# Designing a minibinder against a ChrR-like cupin

The target was a ChrR-like cupin domain-containing protein from Actinomycetota.

Target sequence: MSLIAAAPPALHRGEDQVPFVAIGDGSFFRVLLVDATNGLWIIENRFAAGYRVQTHRHTGPVFAYTTSGAWKYEEQTEINRAGSFLLEPAGSVHTLTVIEDQTRVWFQMYGVNLNLDASGNVESVSDGPGSLAGYRLMCEAAGHGAPEVIEL

Starting binder: MSLLRILRLLRAILDDDFDESPLDDYDPDEEEEVSDEEVDEFAASITPEEMEKLAAKVAQRAIFNSNRNGEALAALAPLVARIYKAKFR

Predicted structure:
């Protein structure tokens, strides 16, 4: 068997195939990939300055790559800018704040985000399947039709 | 009763009369039993503005699971997408 003839094609998705949808306060997101069996989900956010993500705990590791703008965790002094790579270890807890308009960040996440109330108790859960379902509905409502999200 | 229960839930969400208690025993597989005719009937019973409001509310709850019933609301998103398509077909 030829390894060349059997090779699966690369999967490409442009922004027109997986468009951004509004999530409020001038910010947007899109879902790029979900592998529900392995708990993997990949999203991209486009944040407005001042956007804040509720304090949350990650059950698995998260990898973040910043392509524009500036953002940080309140618990840390480092500012993520274009070219920044960030590892959020499993079990990490933090609150994301956005410093500049047009802040674009790719998040590769394993597991779920446990969104915490002020007492540190789990208030809600964010995960790949829920984000995908909501993203699909938002795309329909925005007139984009069905987005071409990669599902493994 | 699963059809009547599901459609009543969607109406309650739309009318801001939503009580999350009935979702405690929600089975996502029940939505797969909603026929296209029933989807068309629901779509016809609401205005375009109501359809947009319902879609926004369900999508937000699917993405930002806010309580014990967040997973059940996320499971309604595919049904709401079917209704949306039927409304604006």

All structures and binding effects here were computed rather than measured, and they could be mistaken.

## The face against the target helix

The first mutant, Val58Met/Ala81Gln, was predicted to weaken binding greatly relative to the starting binder, our initial template. Val58, in the binder's helix 5, had rested against the target's Leu137, while Ala81 in helix 6 just grazed it. With both side chains lengthened, no reliable bound arrangement emerged. Crowding around that leucine was a plausible cause, though either mutation could have been responsible.

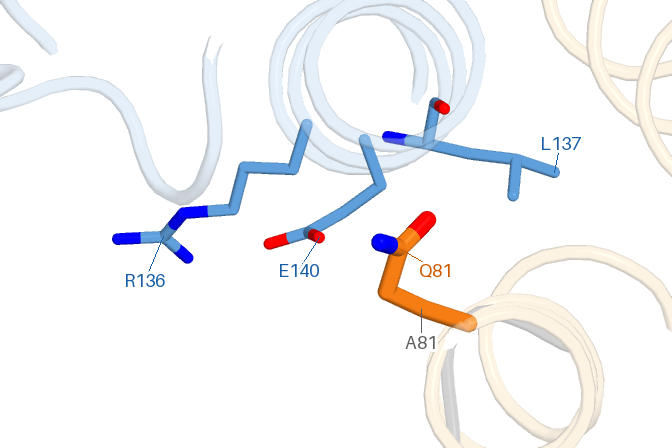
Ala81Gln is overlaid on the template's pose near target Arg136, Leu137 and Glu140, with the old side chain gray, the new one orange and target residues blue. Dashes in these pictures mark polar contacts in a single prediction; the discussion ignores those that don't recur across predictions.

Ile63Tyr brought a large predicted loss. This helix 5 isoleucine had nestled against the target's Phe29, Gly134 and Met138, and with tyrosine the binder could not be placed with confidence. A broad ring with a polar tip probably fitted poorly in that largely nonpolar niche.

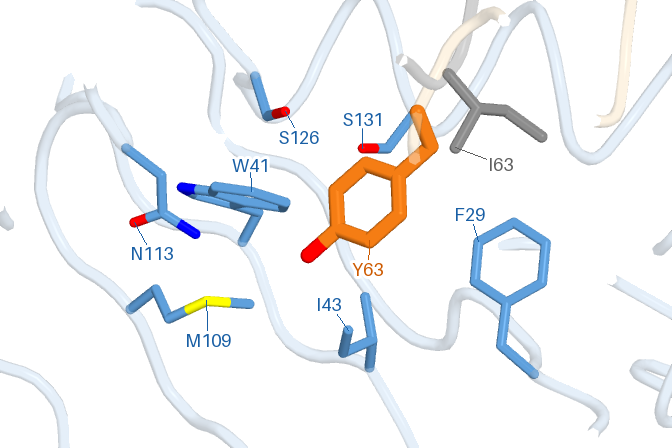
Ile63Tyr is shown with target residues including Phe29, Trp41, Ser126 and Ser131.

Ala59Glu/Ala81Glu was predicted to weaken binding sharply, and its docking was uncertain. Ala59, in helix 5, had lain against the target's Gly134, Leu137 and Met138, a surface with little to offer a carboxylate. A glutamate at 81 might also have been repelled by the target's nearby Glu140, but the two effects could not be separated.

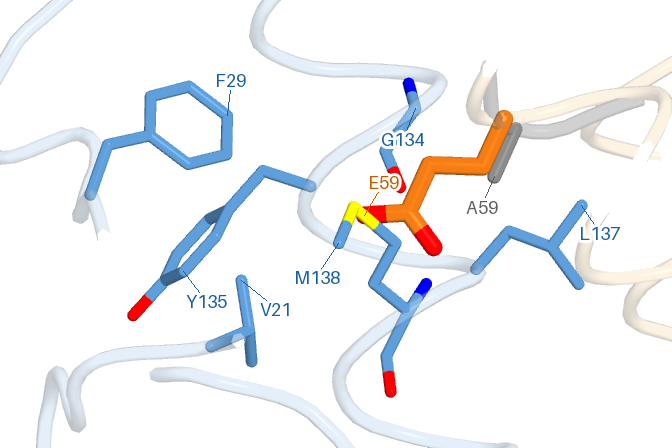
Ala59Glu is laid onto the template's pose among target residues including Gly134, Leu137 and Met138.

Tyr84His gave a predicted gain and became the template. In helix 6, the tyrosine had leaned on the target's Glu140 and Ala141 and hydrogen-bonded to the backbone of Ala141. Histidine kept only the packing with Ala141, but the binder's Ala77 now reached the target's Leu137. Perhaps the smaller ring let the helix settle more favorably.

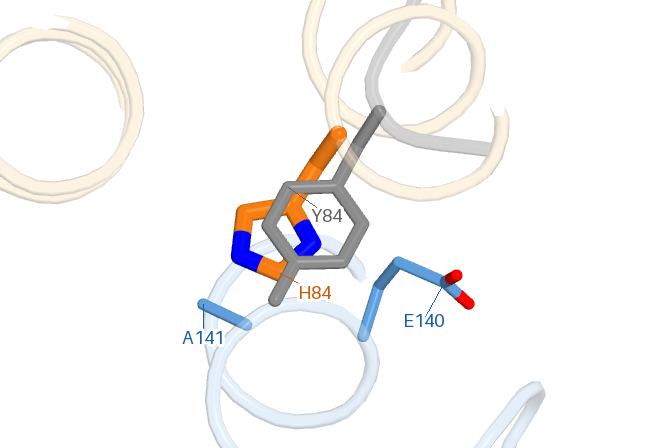
Tyr84His is shown beside target Glu140 and Ala141.

For Glu52Phe/Lys85Glu, the result was a large predicted loss, with no dependable model of the complex. Glu52, in helix 5, had only brushed the target's Ala141. Lys85, in helix 6, lay against the target's Glu140 and had formed a salt bridge with it in the starting design. Reversing that charge could have turned attraction into repulsion, although the bulky phenylalanine might also have contributed.

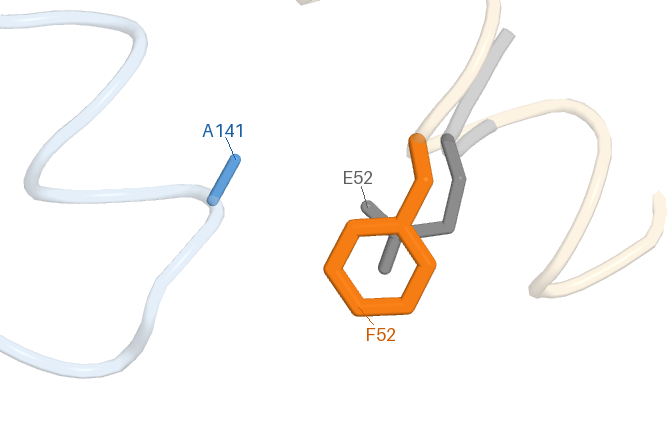
Glu52Phe is overlaid on the template's pose near target Ala141.

Ala74Gln was predicted to strengthen binding, and it was carried forward. This helix 6 alanine had scarcely reached the target's Gly130 and Ala133, whereas glutamine made a firm contact with Gly130. Glycine leaves a helix surface open, and the longer side chain apparently took up some of that space.

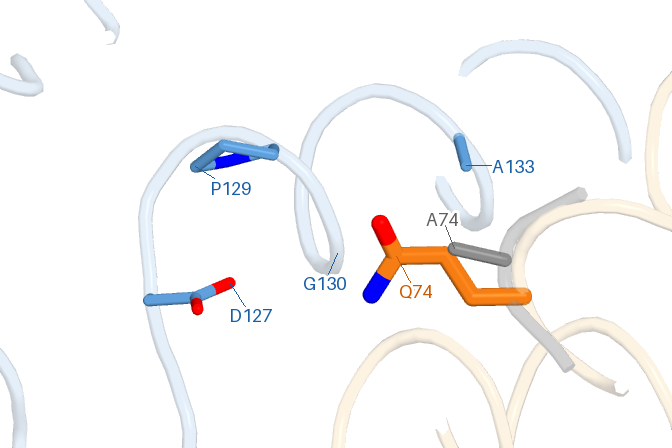
Ala74Gln is shown near target Asp127, Pro129, Gly130 and Ala133.

His84Val left predicted binding about the same, so histidine stayed. In the current template, His84 touched both Glu140 and Ala141 of the target. Valine did likewise, while the binder's Ala81 picked up a contact with the target's Leu137. A ring seemed unnecessary here, since a compact nonpolar side chain served about as well.

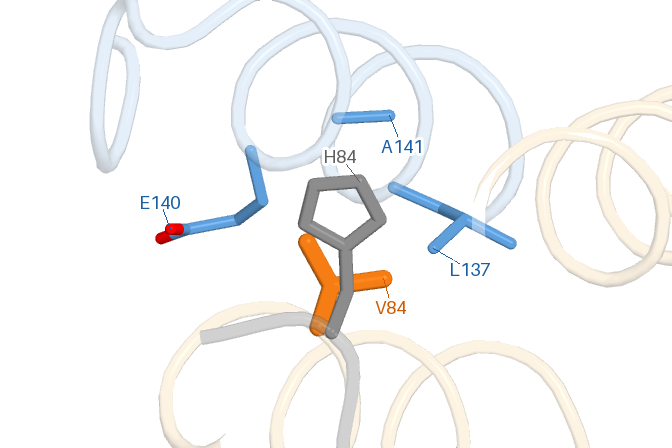
His84Val is shown with target Leu137, Glu140 and Ala141.

## The loop and its flanking helices

Phe64Ile/Asn65Asp was predicted to weaken binding severely. In the loop after helix 5, Phe64 had lightly touched the target's Asn115 and residues Ser124 to Ser126, and Asn65 had paired backbone to backbone with the target's Val125. The mutant found no convincing position on the target. Aspartate can still make backbone hydrogen bonds, so its charge near the target's Asp127, or a loop reshaped by isoleucine, might have been the trouble.

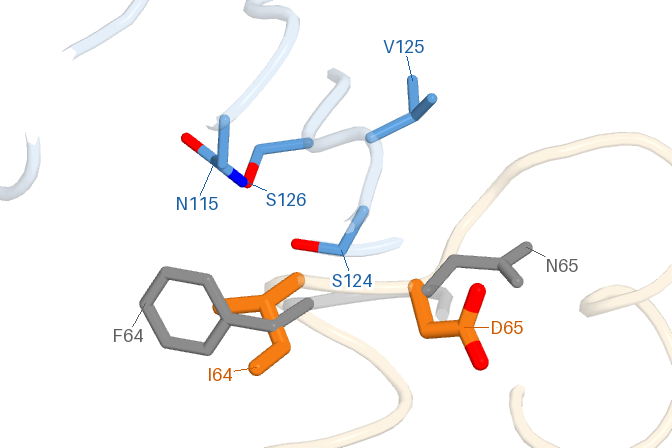
Phe64Ile/Asn65Asp is shown with target Asn115, Ser124, Val125 and Ser126.

A large predicted loss followed Ala77Ser/His84Asn, both in helix 6. Ala77 had sat against the target's Ala133 and Leu137; serine instead met Arg136 and hydrogen-bonded to the backbone of Leu137. Asn84 traded the histidine's packing for a hydrogen bond to the backbone of the target's Glu140. The binder's Gln74 lost the target's Gly130, while binder Phe64 and Ser66 gained hydrogen bonds along the target's Ser124 to Asp127 stretch. The binder seemed to have shifted, and the new polar contacts apparently did not repay the lost packing.

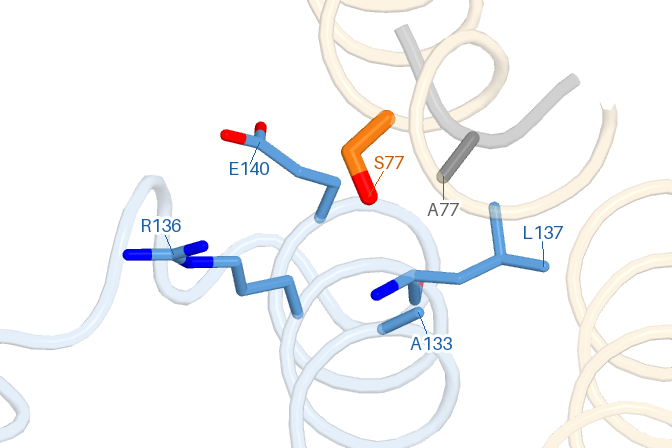
Ala77Ser is shown near target Ala133, Arg136, Leu137 and Glu140, with the template laid onto the mutant's pose.

Glu52Gln/Val80Ala produced a predicted gain, and both mutations entered the template. Gln52 skimmed the target's Ala141 just as glutamate had, and Ala80, in helix 6, kept valine's contact with the target's Leu137. The contacts therefore did not explain the gain. Removing a negative charge or easing the fit around the leucine could each have helped.

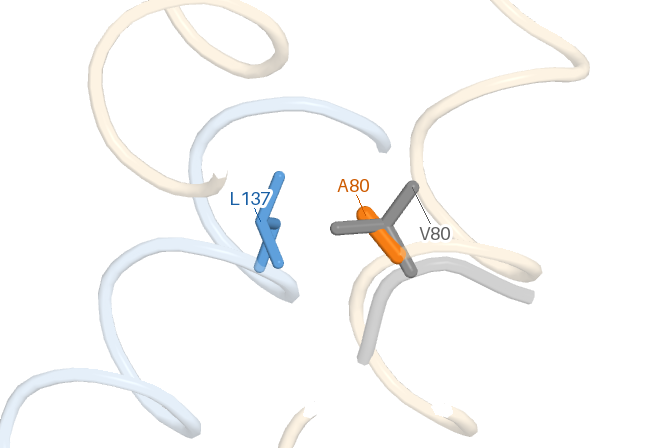
Val80Ala is shown against target Leu137.

With Ala55Tyr, binding was predicted to weaken greatly. The helix 5 alanine had sat directly against the target's Leu137, and the tyrosine version yielded no trustworthy complex. Most likely, the space between the helices suited a methyl group and could not take an aromatic ring.

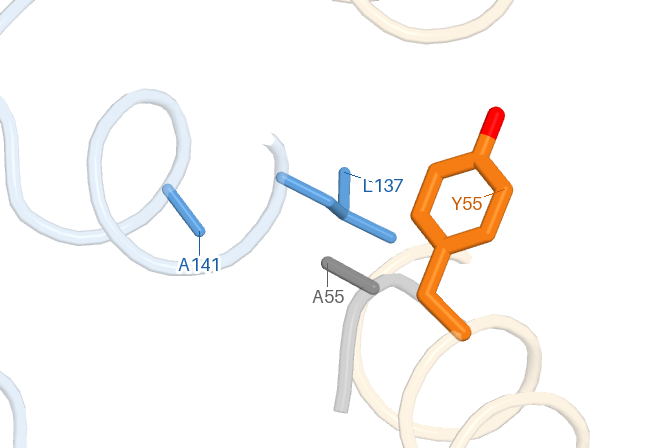
Ala55Tyr is laid onto the template's pose beside target Leu137 and Ala141.

Ala59Asp/Ile63Val carried a large predicted loss, and its placement was unresolved. Ala59 had again been tucked against the target's Gly134, Leu137 and Met138. Ile63 had contacted the target's Phe29 and Gly134, with its backbone hydrogen-bonded to Ser126. Aspartate, like glutamate earlier, would have put charge on a nonpolar patch, though the shorter valine might also have left a gap.

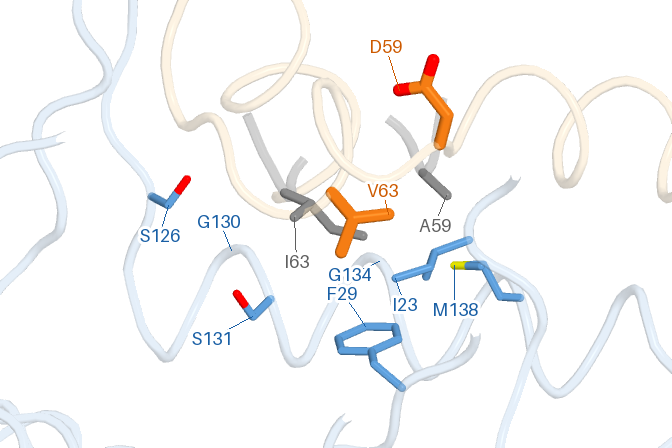
Ala59Asp/Ile63Val is shown with target residues including Phe29, Ser126, Gly134 and Met138.

## The periphery and the contact face

Arg8Ala/Glu31Ile was predicted to strengthen binding and became the new template. These positions, in the binder's helices 1 and 3, had no lasting contact with the target before or after. Elsewhere, the binder's His84 gained a hydrogen bond to the target's Glu140. Any benefit was presumably indirect, perhaps through the binder's own fold, and could not be assigned to one mutation.

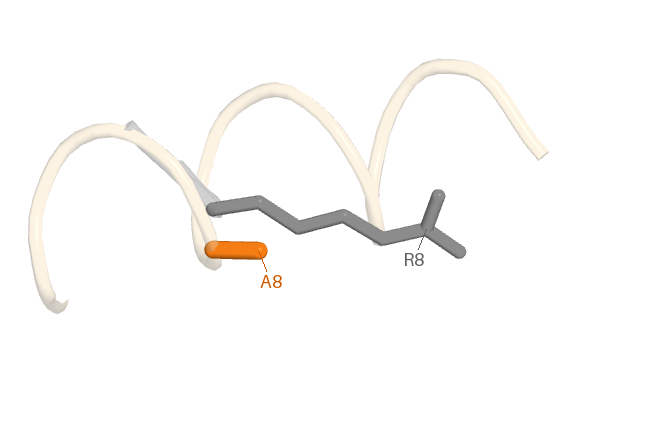
Arg8Ala is shown with no target residue close enough to draw.

Glu20Asp/Asn65Gln made no appreciable difference to predicted binding and was not kept. Position 20, in the binder's helix 2, stayed clear of the target. Gln65 preserved the backbone pairing with the target's Val125, but exchanged asparagine's additional hydrogen bond to that backbone for one to the target's Asp127.

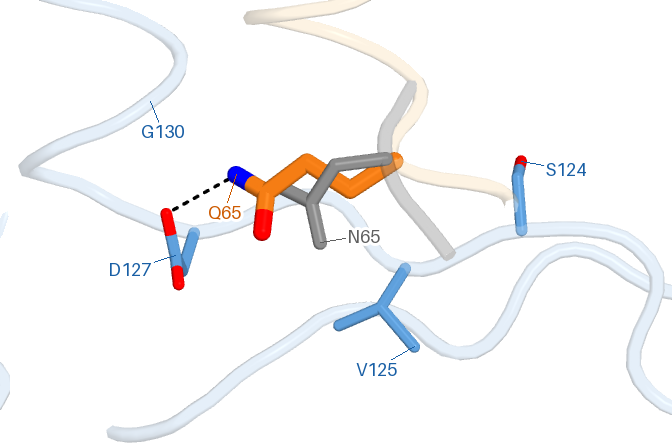
Asn65Gln is shown with target Ser124, Val125, Asp127 and Gly130.

Predicted binding was also essentially unchanged for Asn65Gln/Ala72Gln, and the template stood. Gln65 made the same exchange of partners, while position 72, in helix 6, did not engage the target as either residue. Together, these two mutants suggested that the loop accepted either neutral amide at 65.

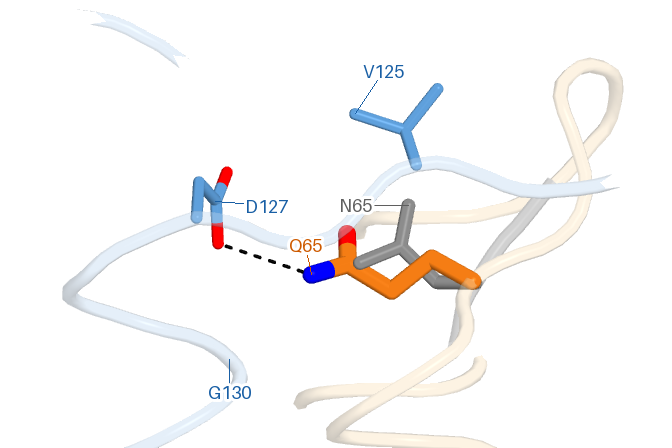
Asn65Gln is shown near target Val125, Asp127 and Gly130.

Glu20Asp alone led to a predicted loss. Neither side chain held any contact with the target, and the binder's Gln74 actually gained one with the target's Ala133, so the contacts offered no explanation. Aspartate is less favorable in helices than glutamate, which might have cost some stability. If so, Gln65 had masked that cost in the earlier pairing.

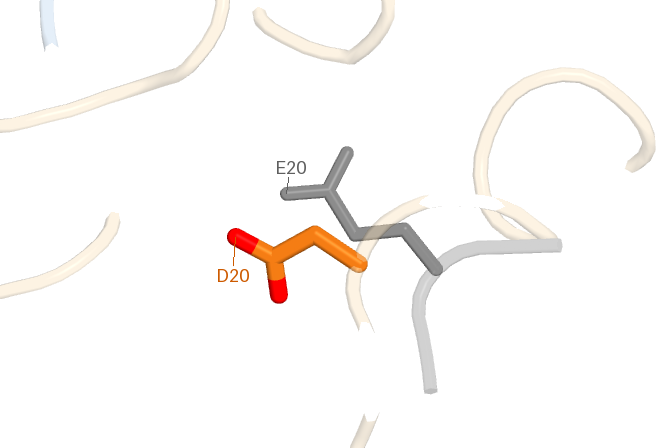
Glu20Asp is shown without target residues, as none lies near enough.

Ala81Gly was predicted to weaken binding markedly. By now Ala81 rested against the target's Glu140. Glycine gave up that contact, and the binder's His84 also lost both its packing and its hydrogen bond with Glu140. Removing the methyl group probably left a gap and loosened this part of helix 6.

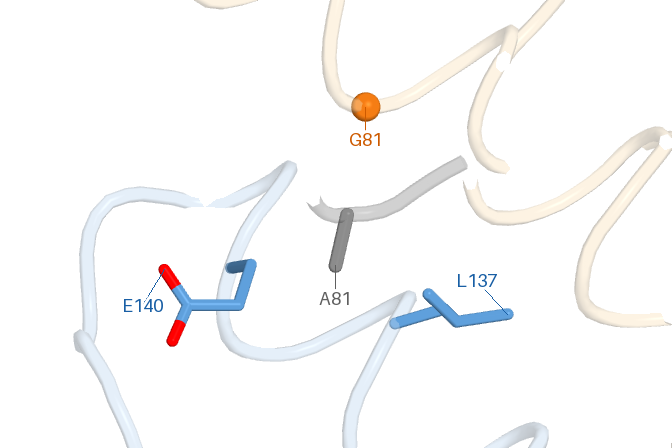
Ala81Gly is shown beside target Leu137 and Glu140.

## What this target wants from a binder

The best design was the template carrying Arg8Ala/Glu31Ile/Glu52Gln/Ala74Gln/Val80Ala/Tyr84His. It showed a large predicted gain over the start, with a confidently modelled interface.

Final binder: MSLLRILALLRAILDDDFDESPLDDYDPDEIEEVSDEEVDEFAASITPEEMQKLAAKVAQRAIFNSNRNGEALQALAPLAARIHKAKFR

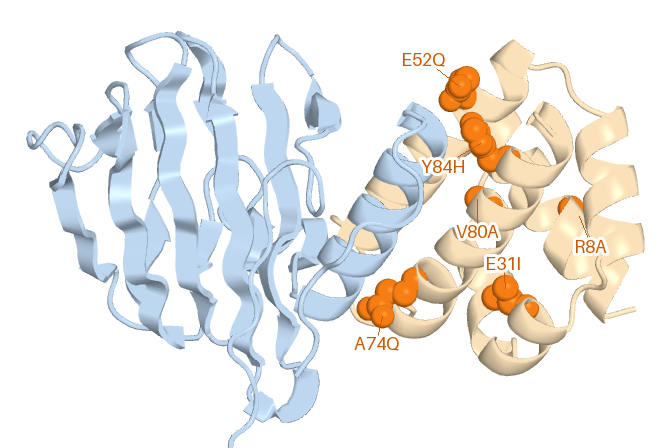
The whole final complex is shown with the target pale blue, the binder pale orange and the side chains that differ from the start as orange spheres.

Above all, the predictions favored a close, nonpolar fit around the target's Leu137, supplied by the binder's Ala55, Val58, Ala59, Ala77 and Ala80. Beside it, the binder's Ile63 provided a medium-sized aliphatic side chain for the target's Phe29 and Gly134. In the loop, they favored a neutral amide at binder position 65, with its backbone paired to the target's Val125.

At one end of the target helix, the predictions preferred the reach of binder Gln74 toward Pro129 and Gly130. At the other, around the target's Glu140 and Ala141, they favored alanine at binder position 81, histidine or about equally valine at 84, and the retained lysine at 85.

The clearest things to avoid, each tested alone, were tyrosine at binder position 55 or 63, glycine at 81 and, less severely, aspartate at 20. Paired mutations also cautioned against acidic residues at 59, 65 or 85, longer side chains at 58 or 81, and small polar residues at 77 and 84, though individual blame remained uncertain. Overall, the predictions favored snug packing over added bulk or extra hydrogen bonds made at its expense.